# Reading an antibody interface on a phosphohexomutase

Our target was a phosphohexomutase from Liquorilactobacillus vini DSM 20605, possibly just one domain of the protein.

Target sequence: MHLQQSIDVTAVPFKEPVLKIKTQKVGESTITTLVEPPISPYFSVYKWDVAGELSLTRGQRSYVLASVIAGSGSLEVDGKVYDIKKGTNFILPHDIKEWTLTGNLSLVASNPAES

The starting binder was an antibody Fv: VH: QVQLVQSGAEVKKPGSSVKVSCKASGGSLRNFGLSWVRQAPGQGLEWMGWILLKYDVANYAQKFQGRVIITADESSNTAYMELNSLKSEDTAVYYCAKAGGYSNSESYYNRSGALEIWGQGTMVTVSS VL: DIVLTQTPLSLPVSLGDQASISCRSSQSNEDGQIATYRHWYLQKPGQSPKLLIYKVSNRASGVPDRFSGSGSGTDFTLKISRVEAEDLGVYFCSQSLGASSITFGAGTKLELK

Here is the predicted structure of the unmutated complex.
Amino acid sequence: MHLQQSIDVTAVPFKEPVLKIKTQKVGESTITTLVEPPISPYFSVYKWDVAGELSLTRGQRSYVLASVIAGSGSLEVDGKVYDIKKGTNFILPHDIKEWTLTGNLSLVASNPAES
Amino acid sequence: QVQLVQSGAEVKKPGSSVKVSCKASGGSLRNFGLSWVRQAPGQGLEWMGWILLKYDVANYAQKFQGRVIITADESSNTAYMELNSLKSEDTAVYYCAKAGGYSNSESYYNRSGALEIWGQGTMVTVSS
Amino acid sequence: DIVLTQTPLSLPVSLGDQASISCRSSQSNEDGQIATYRHWYLQKPGQSPKLLIYKVSNRASGVPDRFSGSGSGTDFTLKISRVEAEDLGVYFCSQSLGASSITFGAGTKLELK
Repeated sequence: MHLQQSIDVTAVPFKEPVLKIKTQKVGESTITTLVEPPISPYFSVYKWDVAGELSLTRGQRSYVLASVIAGSGSLEVDGKVYDIKKGTNFILPHDIKEWTLTGNLSLVASNPAES
Repeated sequence: QVQLVQSGAEVKKPGSSVKVSCKASGGSLRNFGLSWVRQAPGQGLEWMGWILLKYDVANYAQKFQGRVIITADESSNTAYMELNSLKSEDTAVYYCAKAGGYSNSESYYNRSGALEIWGQGTMVTVSS
Repeated sequence: DIVLTQTPLSLPVSLGDQASISCRSSQSNEDGQIATYRHWYLQKPGQSPKLLIYKVSNRASGVPDRFSGSGSGTDFTLKISRVEAEDLGVYFCSQSLGASSITFGAGTKLELK
């Protein structure tokens, strides 16, 4: 048996949060930060728009999850090249320090908050 | 080993266009990135743009956007750089240069922007 | 825009000397997401540029071990332990954001005193 509490929807005025979308251009490619602390203390979400080539590093993140949402291209990790396309999902675990995306494609990527 | 051989020197008038060719041998243009770099007399190196034929990608440095067109013909294994609306400041040696491979069969300076193999250069002189 | 500042711009040497050339990037590779790569080229008189060092410290194929590279943060350095006549020419540092957006330093002319 589990308890399920109803979501209490009241006539209290809602204050919509102001989302701060940050975009960084890297050559012709862009990195857009969609969600990060403090908006979510548990994870970050990015959009990677690859126009030719985008080379990234893990930095301080523990792992990265990525999904190709448009287009096609390749992923290079540790000298190995993988073809990727819309619908491809992959994980970049802790021991992968850098990777390169090549082609014309868009991805949504996420990582957990630091532990 | 890949080799890059470029077309011969050209003399052009202001306002015209030039198209420099770069023929690859010892490897397919489809399998590596190819950059174009120029050097005005007595000056440093200036990256113009690149092509990666495998993914139909061509990107240009902001300075040249709208004036440069980089293309490739896989059947002849030849790349081209066309520069339009020439000015005297475009007088330079133009190089094609191979970046690393985009397949598992290429050894790997690649994706680092290292230009490992260069053509011999093509002198383009723009004068009236 | 990324700027690479090379020092010195001219480096007079005697054969057998040690030589050191520095490059400073206006962009750090420590921003946490963007992979930035740094390289060294030599252009001998009348020749095309030739890759010497890629990714800061790796010698390209056929490059003698008297050439070494090092660096951290925004700074990277090329050293020649014992200059030989075939080492004379212009040295360019370079930075890329991945394979594209390539920037070159202004060059350092290594020449005899």

The site lay mostly on strands, including target residues E53 to T57, with loops contributing E28 and R61. Numbering runs sequentially along each chain. Binder residues always carry VH or VL, and all others belong to the target. Every structure and binding outcome here came from computation, not experiment.

## 1. VL Q33D and VL Y37A

We begin in CDR-L1. VL Q33 rested against I31 and Y46 and made a backbone hydrogen bond with T57, while VL Y37 touched S55 and hydrogen-bonded to E98.

This variant ranked lower than the start. The aspartate kept the backbone bond and formed a salt bridge with R61, but gave up the packing, and the alanine lost contact. The new charge pair apparently could not cover those losses.

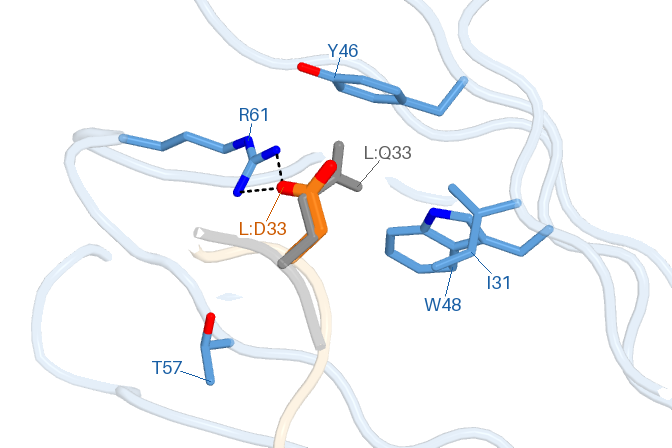
VL Q33D near target I31, Y46, T57 and R61, with the old side chain gray, the new one orange and target residues blue. The close-ups each come from a single predicted structure, whose polar contacts are dashed; the discussion ignores those that don't recur across predictions.

## 2. VH N104D and VH R111S

In CDR-H3, VH N104 touched V81 and hydrogen-bonded to its backbone, and VH R111 lay against E76 and T100.

Predicted binding was about the same, so we kept the start. The aspartate let go of V81, but the serine hydrogen-bonded to E76 and T100, perhaps balancing the loss.

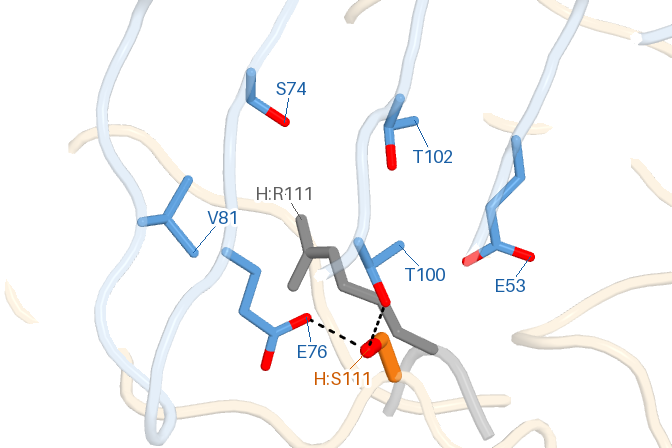
VH R111S with target E53, E76, T100 and T102.

## 3. VH D56T and VL S101G

These positions sat at the margins: VH D56 in CDR-H2 grazed target N104, and VL S101 in CDR-L3 brushed G27.

The ranking held roughly level, and neither change was kept. Threonine remained marginal and glycine made no lasting contact, suggesting that little had been at stake.

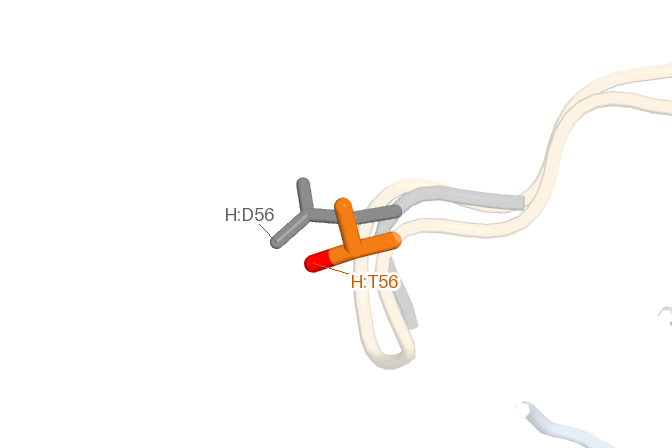
VH D56T, with no target residue close enough to draw.

## 4. VH N59D and VL I34P

VH N59 in CDR-H2 sat against E28, and VL I34 in CDR-L1 covered Q24 and V26.

Here predicted binding weakened. Proline kept those neighbors and added I31, but the aspartate brought a negative charge close to E28, and the pose shifted. Repulsion was a plausible cause, as was proline's constraint on the loop.

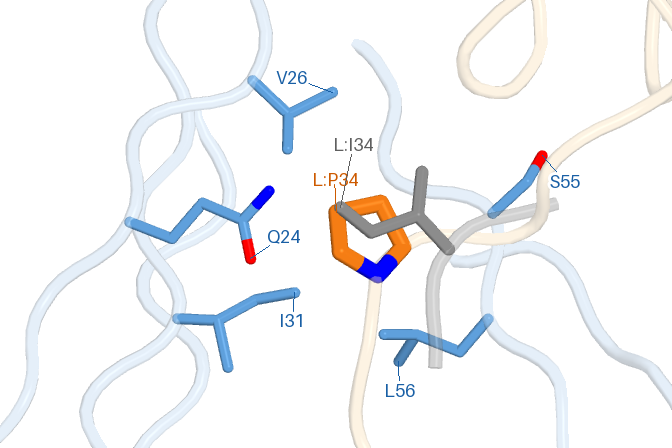
VL I34P beside target Q24, V26 and I31.

## 5. VH Y55F and VH S112D

VH Y55 in CDR-H2 lay across G73, S74, T102 and G103, hydrogen-bonding to S74. VH S112 in CDR-H3 had no stable contact.

The pair ranked higher and became the best design so far. Phenylalanine kept only T102, the aspartate stayed off the target, and VL S100 gained a hydrogen bond to E53. The tyrosine hydroxyl seemed dispensable, but with other packing also lost, the contacts did not explain the gain.

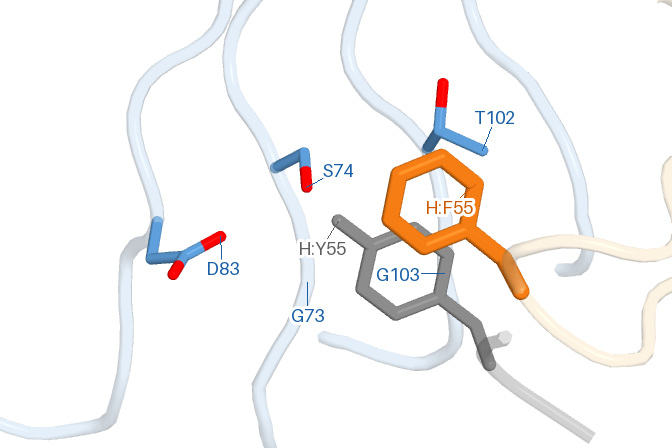
VH Y55F near target G73, S74, T102 and G103.

## 6. VL G32D and VL Y37D

Back in CDR-L1, the backbone of VL G32 hydrogen-bonded to T57, and VL Y37 bonded to E98.

This variant ranked far lower, and no reliable pose emerged, so any explanation is tentative. Aspartate might have disturbed a turn that needed glycine's flexibility, or placed a like charge near E98.

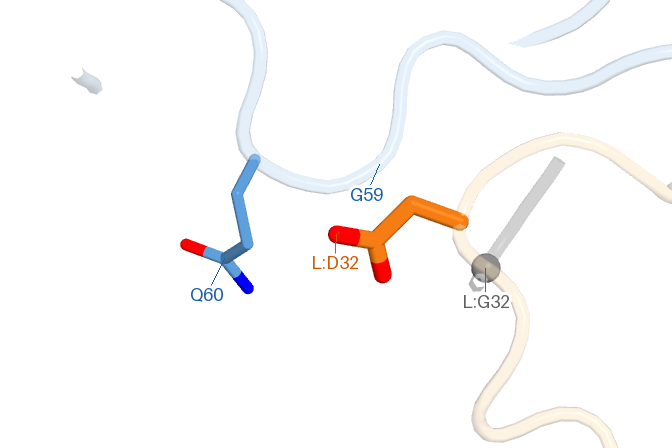
VL G32D beside target G59 and Q60.

## 7. VH F55R and VH R111D

VH F55 leaned on T102, and VH R111 on T100.

Predicted binding was much weaker. The new arginine formed a salt bridge with E76, while the aspartate lost contact. Removing the aromatic ring may have hurt, and an acid probably suited the neighborhood of E53 and E76 poorly.

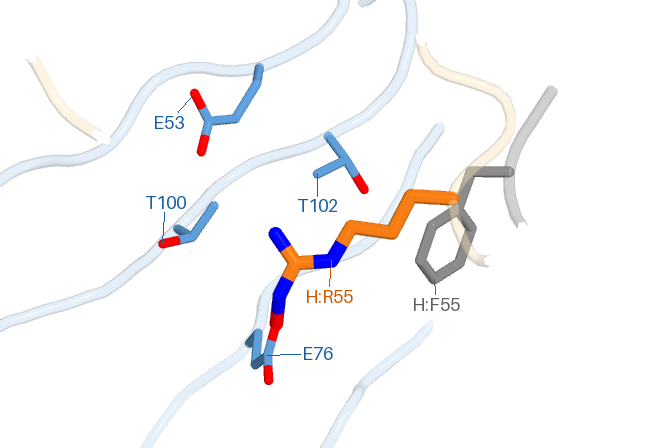
VH F55R near target E53, E76, T100 and T102, with the old binder laid onto the new pose.

## 8. VH R111K and VL S100E

VH R111 still rested on T100, while VL S100 in CDR-L3 hydrogen-bonded to E53.

The result ranked below the best design so far. Lysine touched E53 and T100, but the glutamate only skimmed G27, E28, G52 and E53, and VH N59 lost a hydrogen bond to E28. Placing an acid among acids was a likely cost, though lysine could have contributed.

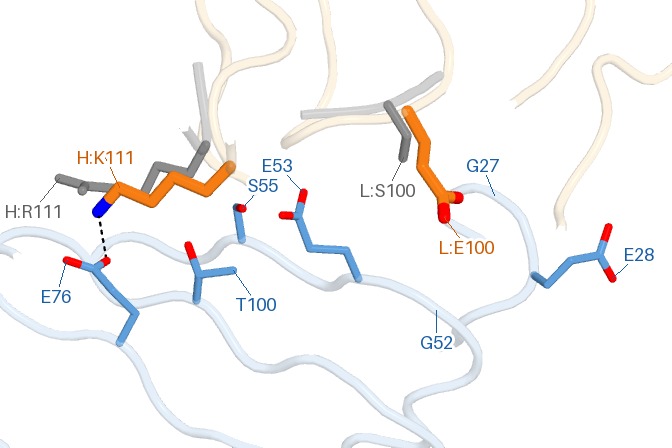
VH R111K and VL S100E among target E28, E53, E76 and T100.

## 9. VL Q33D and VL S101G

VL Q33 touched Y46 and paired with the T57 backbone. VL S101 now hydrogen-bonded to the backbone of G27.

Predicted binding fell sharply. Aspartate again kept T57 and bridged to R61 while losing Y46. The glycine lost contact, and VL L97 came off V26. Since VL S101G had been tolerated in variant 3, albeit in another background, suspicion fell mainly on the aspartate.

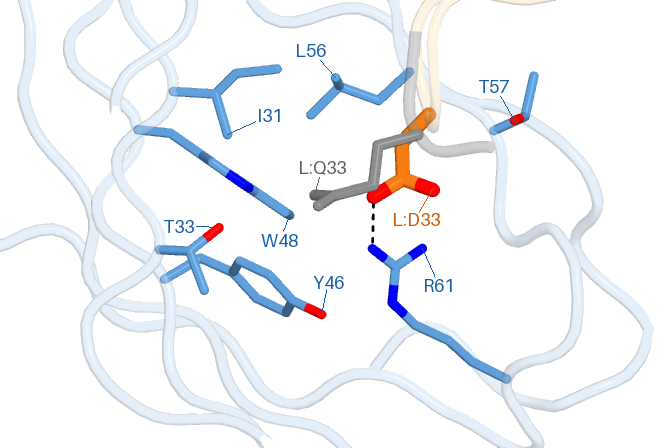
VL Q33D with target Y46, W48, T57 and R61.

## 10. VH L52N and VL S100A

VH L52 in CDR-H2 had no regular partner on the target, and VL S100 hydrogen-bonded to E53.

Predicted binding grew stronger, and both changes were carried forward. Asparagine made no stable contact in this model, alanine bonded to E53 through its backbone, and framework residue VH Y60 gained a backbone hydrogen bond to E28. The loops may have settled better, but neither change could be credited alone.

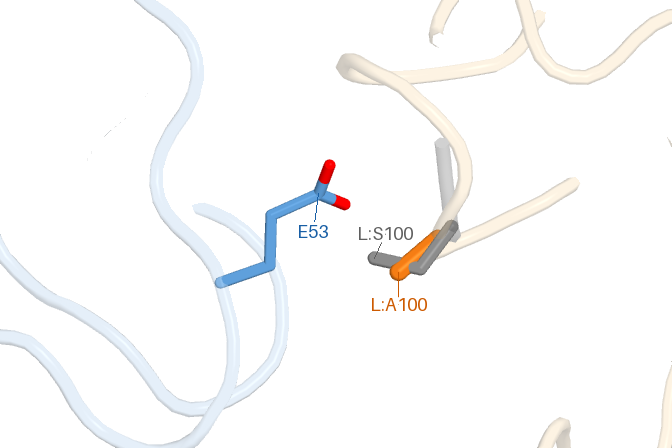
VL S100A beside target E53.

## 11. VL S28L and VL A35Y

In CDR-L1, VL S28 grazed Q24. VL A35 nestled against S55 and L56, with a backbone-to-backbone hydrogen bond to S55.

This variant ranked far below the best design so far. Leucine made no lasting contact, and tyrosine lay on T57, without the S55 pairing. VL G32 also lost its bond to T57. The ring was probably too bulky to let the loop lie against the strand.

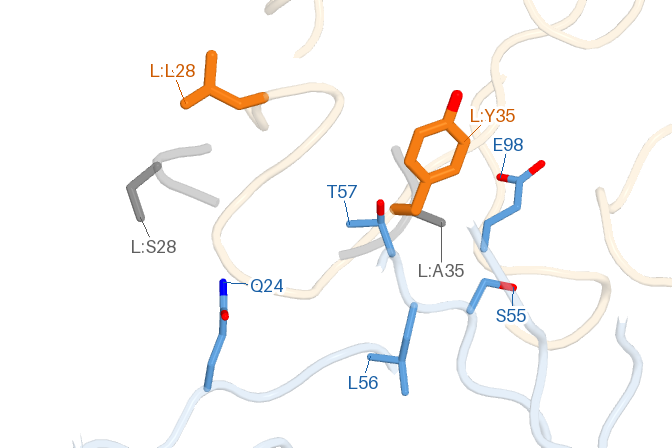
VL A35Y and VL S28L near target Q24, S55, L56 and T57.

## 12. VH V57A and VL S101D

VH V57 in CDR-H2 covered G52 and T102, while VL S101 only brushed G27.

The ranking dropped steeply. Alanine scarcely reached G52, and although the aspartate bonded to the G27 backbone, VH N59 lost hold of E28. Reduced nonpolar packing and a new acid near E28 were both plausible causes.

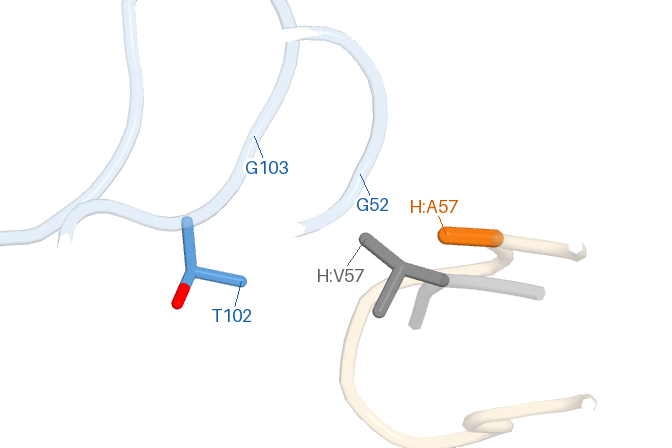
VH V57A near target G52, T102 and G103.

## 13. VL G98N and VL A99G

In CDR-L3, VL G98 lightly touched E53 and S55, and the backbone of VL A99 hydrogen-bonded to E53.

Predicted binding was far weaker, with no trustworthy pose to inspect. Moving the glycine along by one position may have disrupted the loop's shape, or asparagine may have crowded the strand.

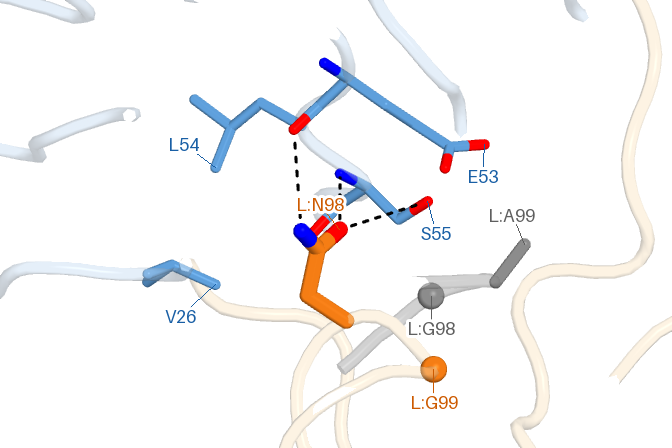
VL G98N and VL A99G near target V26, E53, L54 and S55.

## 14. VH V57T and VH R111S

VH V57 covered G52 and T102. By now, VH R111 formed salt bridges with E53 and E76, touched T100 and hydrogen-bonded to T102.

Together these changes ranked much lower. Threonine kept only G52, and serine only T100. The same serine had been tolerated in variant 2, before the arginine had these salt bridges, so its cost may have depended on context. Alternatively, losing valine mattered most, which would also fit variant 12.

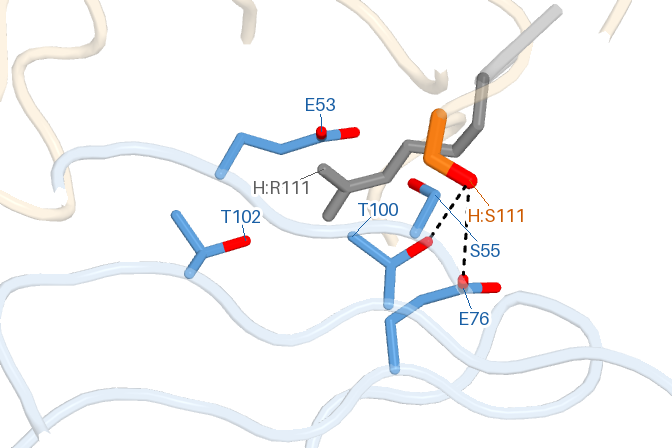
VH R111S among target E53, E76, T100 and T102.

## 15. VH L115F and VL Q33L

VH L115 in CDR-H3 had no stable target contact. VL Q33 touched Y46, touched and hydrogen-bonded to R61, and paired with the T57 backbone.

This variant ranked higher, and both changes stayed. Leucine kept the backbone bond and packed among I31, Y46, W48, L56 and R61, while VH N52 gained a hydrogen bond to E53. Filling that largely hydrophobic patch probably helped, consistent with aspartate's poorer showing there. The phenylalanine stayed off the target, but an indirect contribution remained possible.

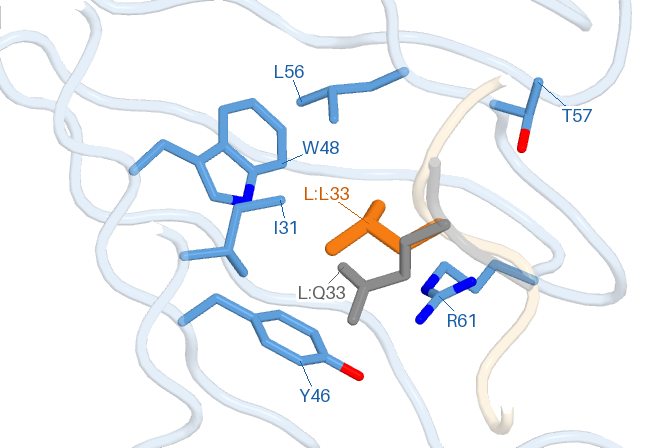
VL Q33L among target I31, Y46, W48, L56 and R61.

## What this target wants from a binder

Variant 15 was the best overall, ranking far above the start with a confidently predicted interface. It carried VH L52N, Y55F, S112D and L115F, and VL Q33L and S100A.

Final sequence: VH: QVQLVQSGAEVKKPGSSVKVSCKASGGSLRNFGLSWVRQAPGQGLEWMGWINLKFDVANYAQKFQGRVIITADESSNTAYMELNSLKSEDTAVYYCAKAGGYSNSESYYNRDGAFEIWGQGTMVTVSS VL: DIVLTQTPLSLPVSLGDQASISCRSSQSNEDGLIATYRHWYLQKPGQSPKLLIYKVSNRASGVPDRFSGSGSGTDFTLKISRVEAEDLGVYFCSQSLGAASITFGAGTKLELK

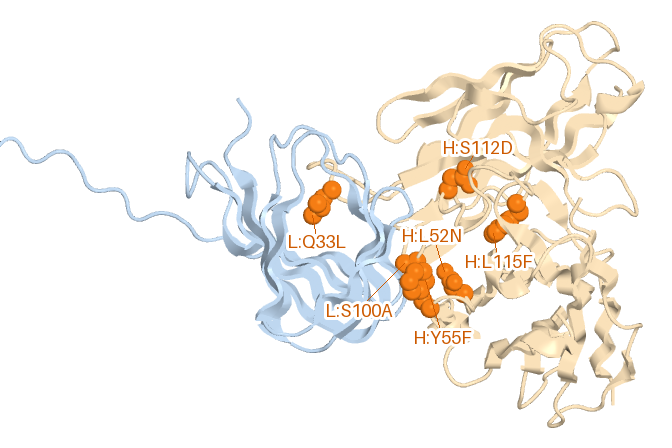
The final complex, with the target pale blue, the binder pale orange and side chains that differ from the start as orange spheres.

Because the changes came in pairs, the lessons for single positions are inferences. The predictions favored CDR-L1 lying against S55 and T57 through backbone hydrogen bonds, with glycine at VL 32, a small residue at VL 35 and glycine at VL 98 in neighboring CDR-L3. Around those bonds, they favored leucine at VL 33 for the Y46 and W48 patch, nonpolar VL I34 and VL L97 over V26, and VL Y37 bonding to E98.

On VH, they favored an aromatic ring at 55 and valine at 57 against T102, neutral asparagines at 52 and 59 for E53 and E28, and arginine at 111 reaching E53 and E76.

Above all, the predictions argued against adding acids near E28, E53, E76 or E98, crowding the backbone pairing, and trading nonpolar packing for a salt bridge.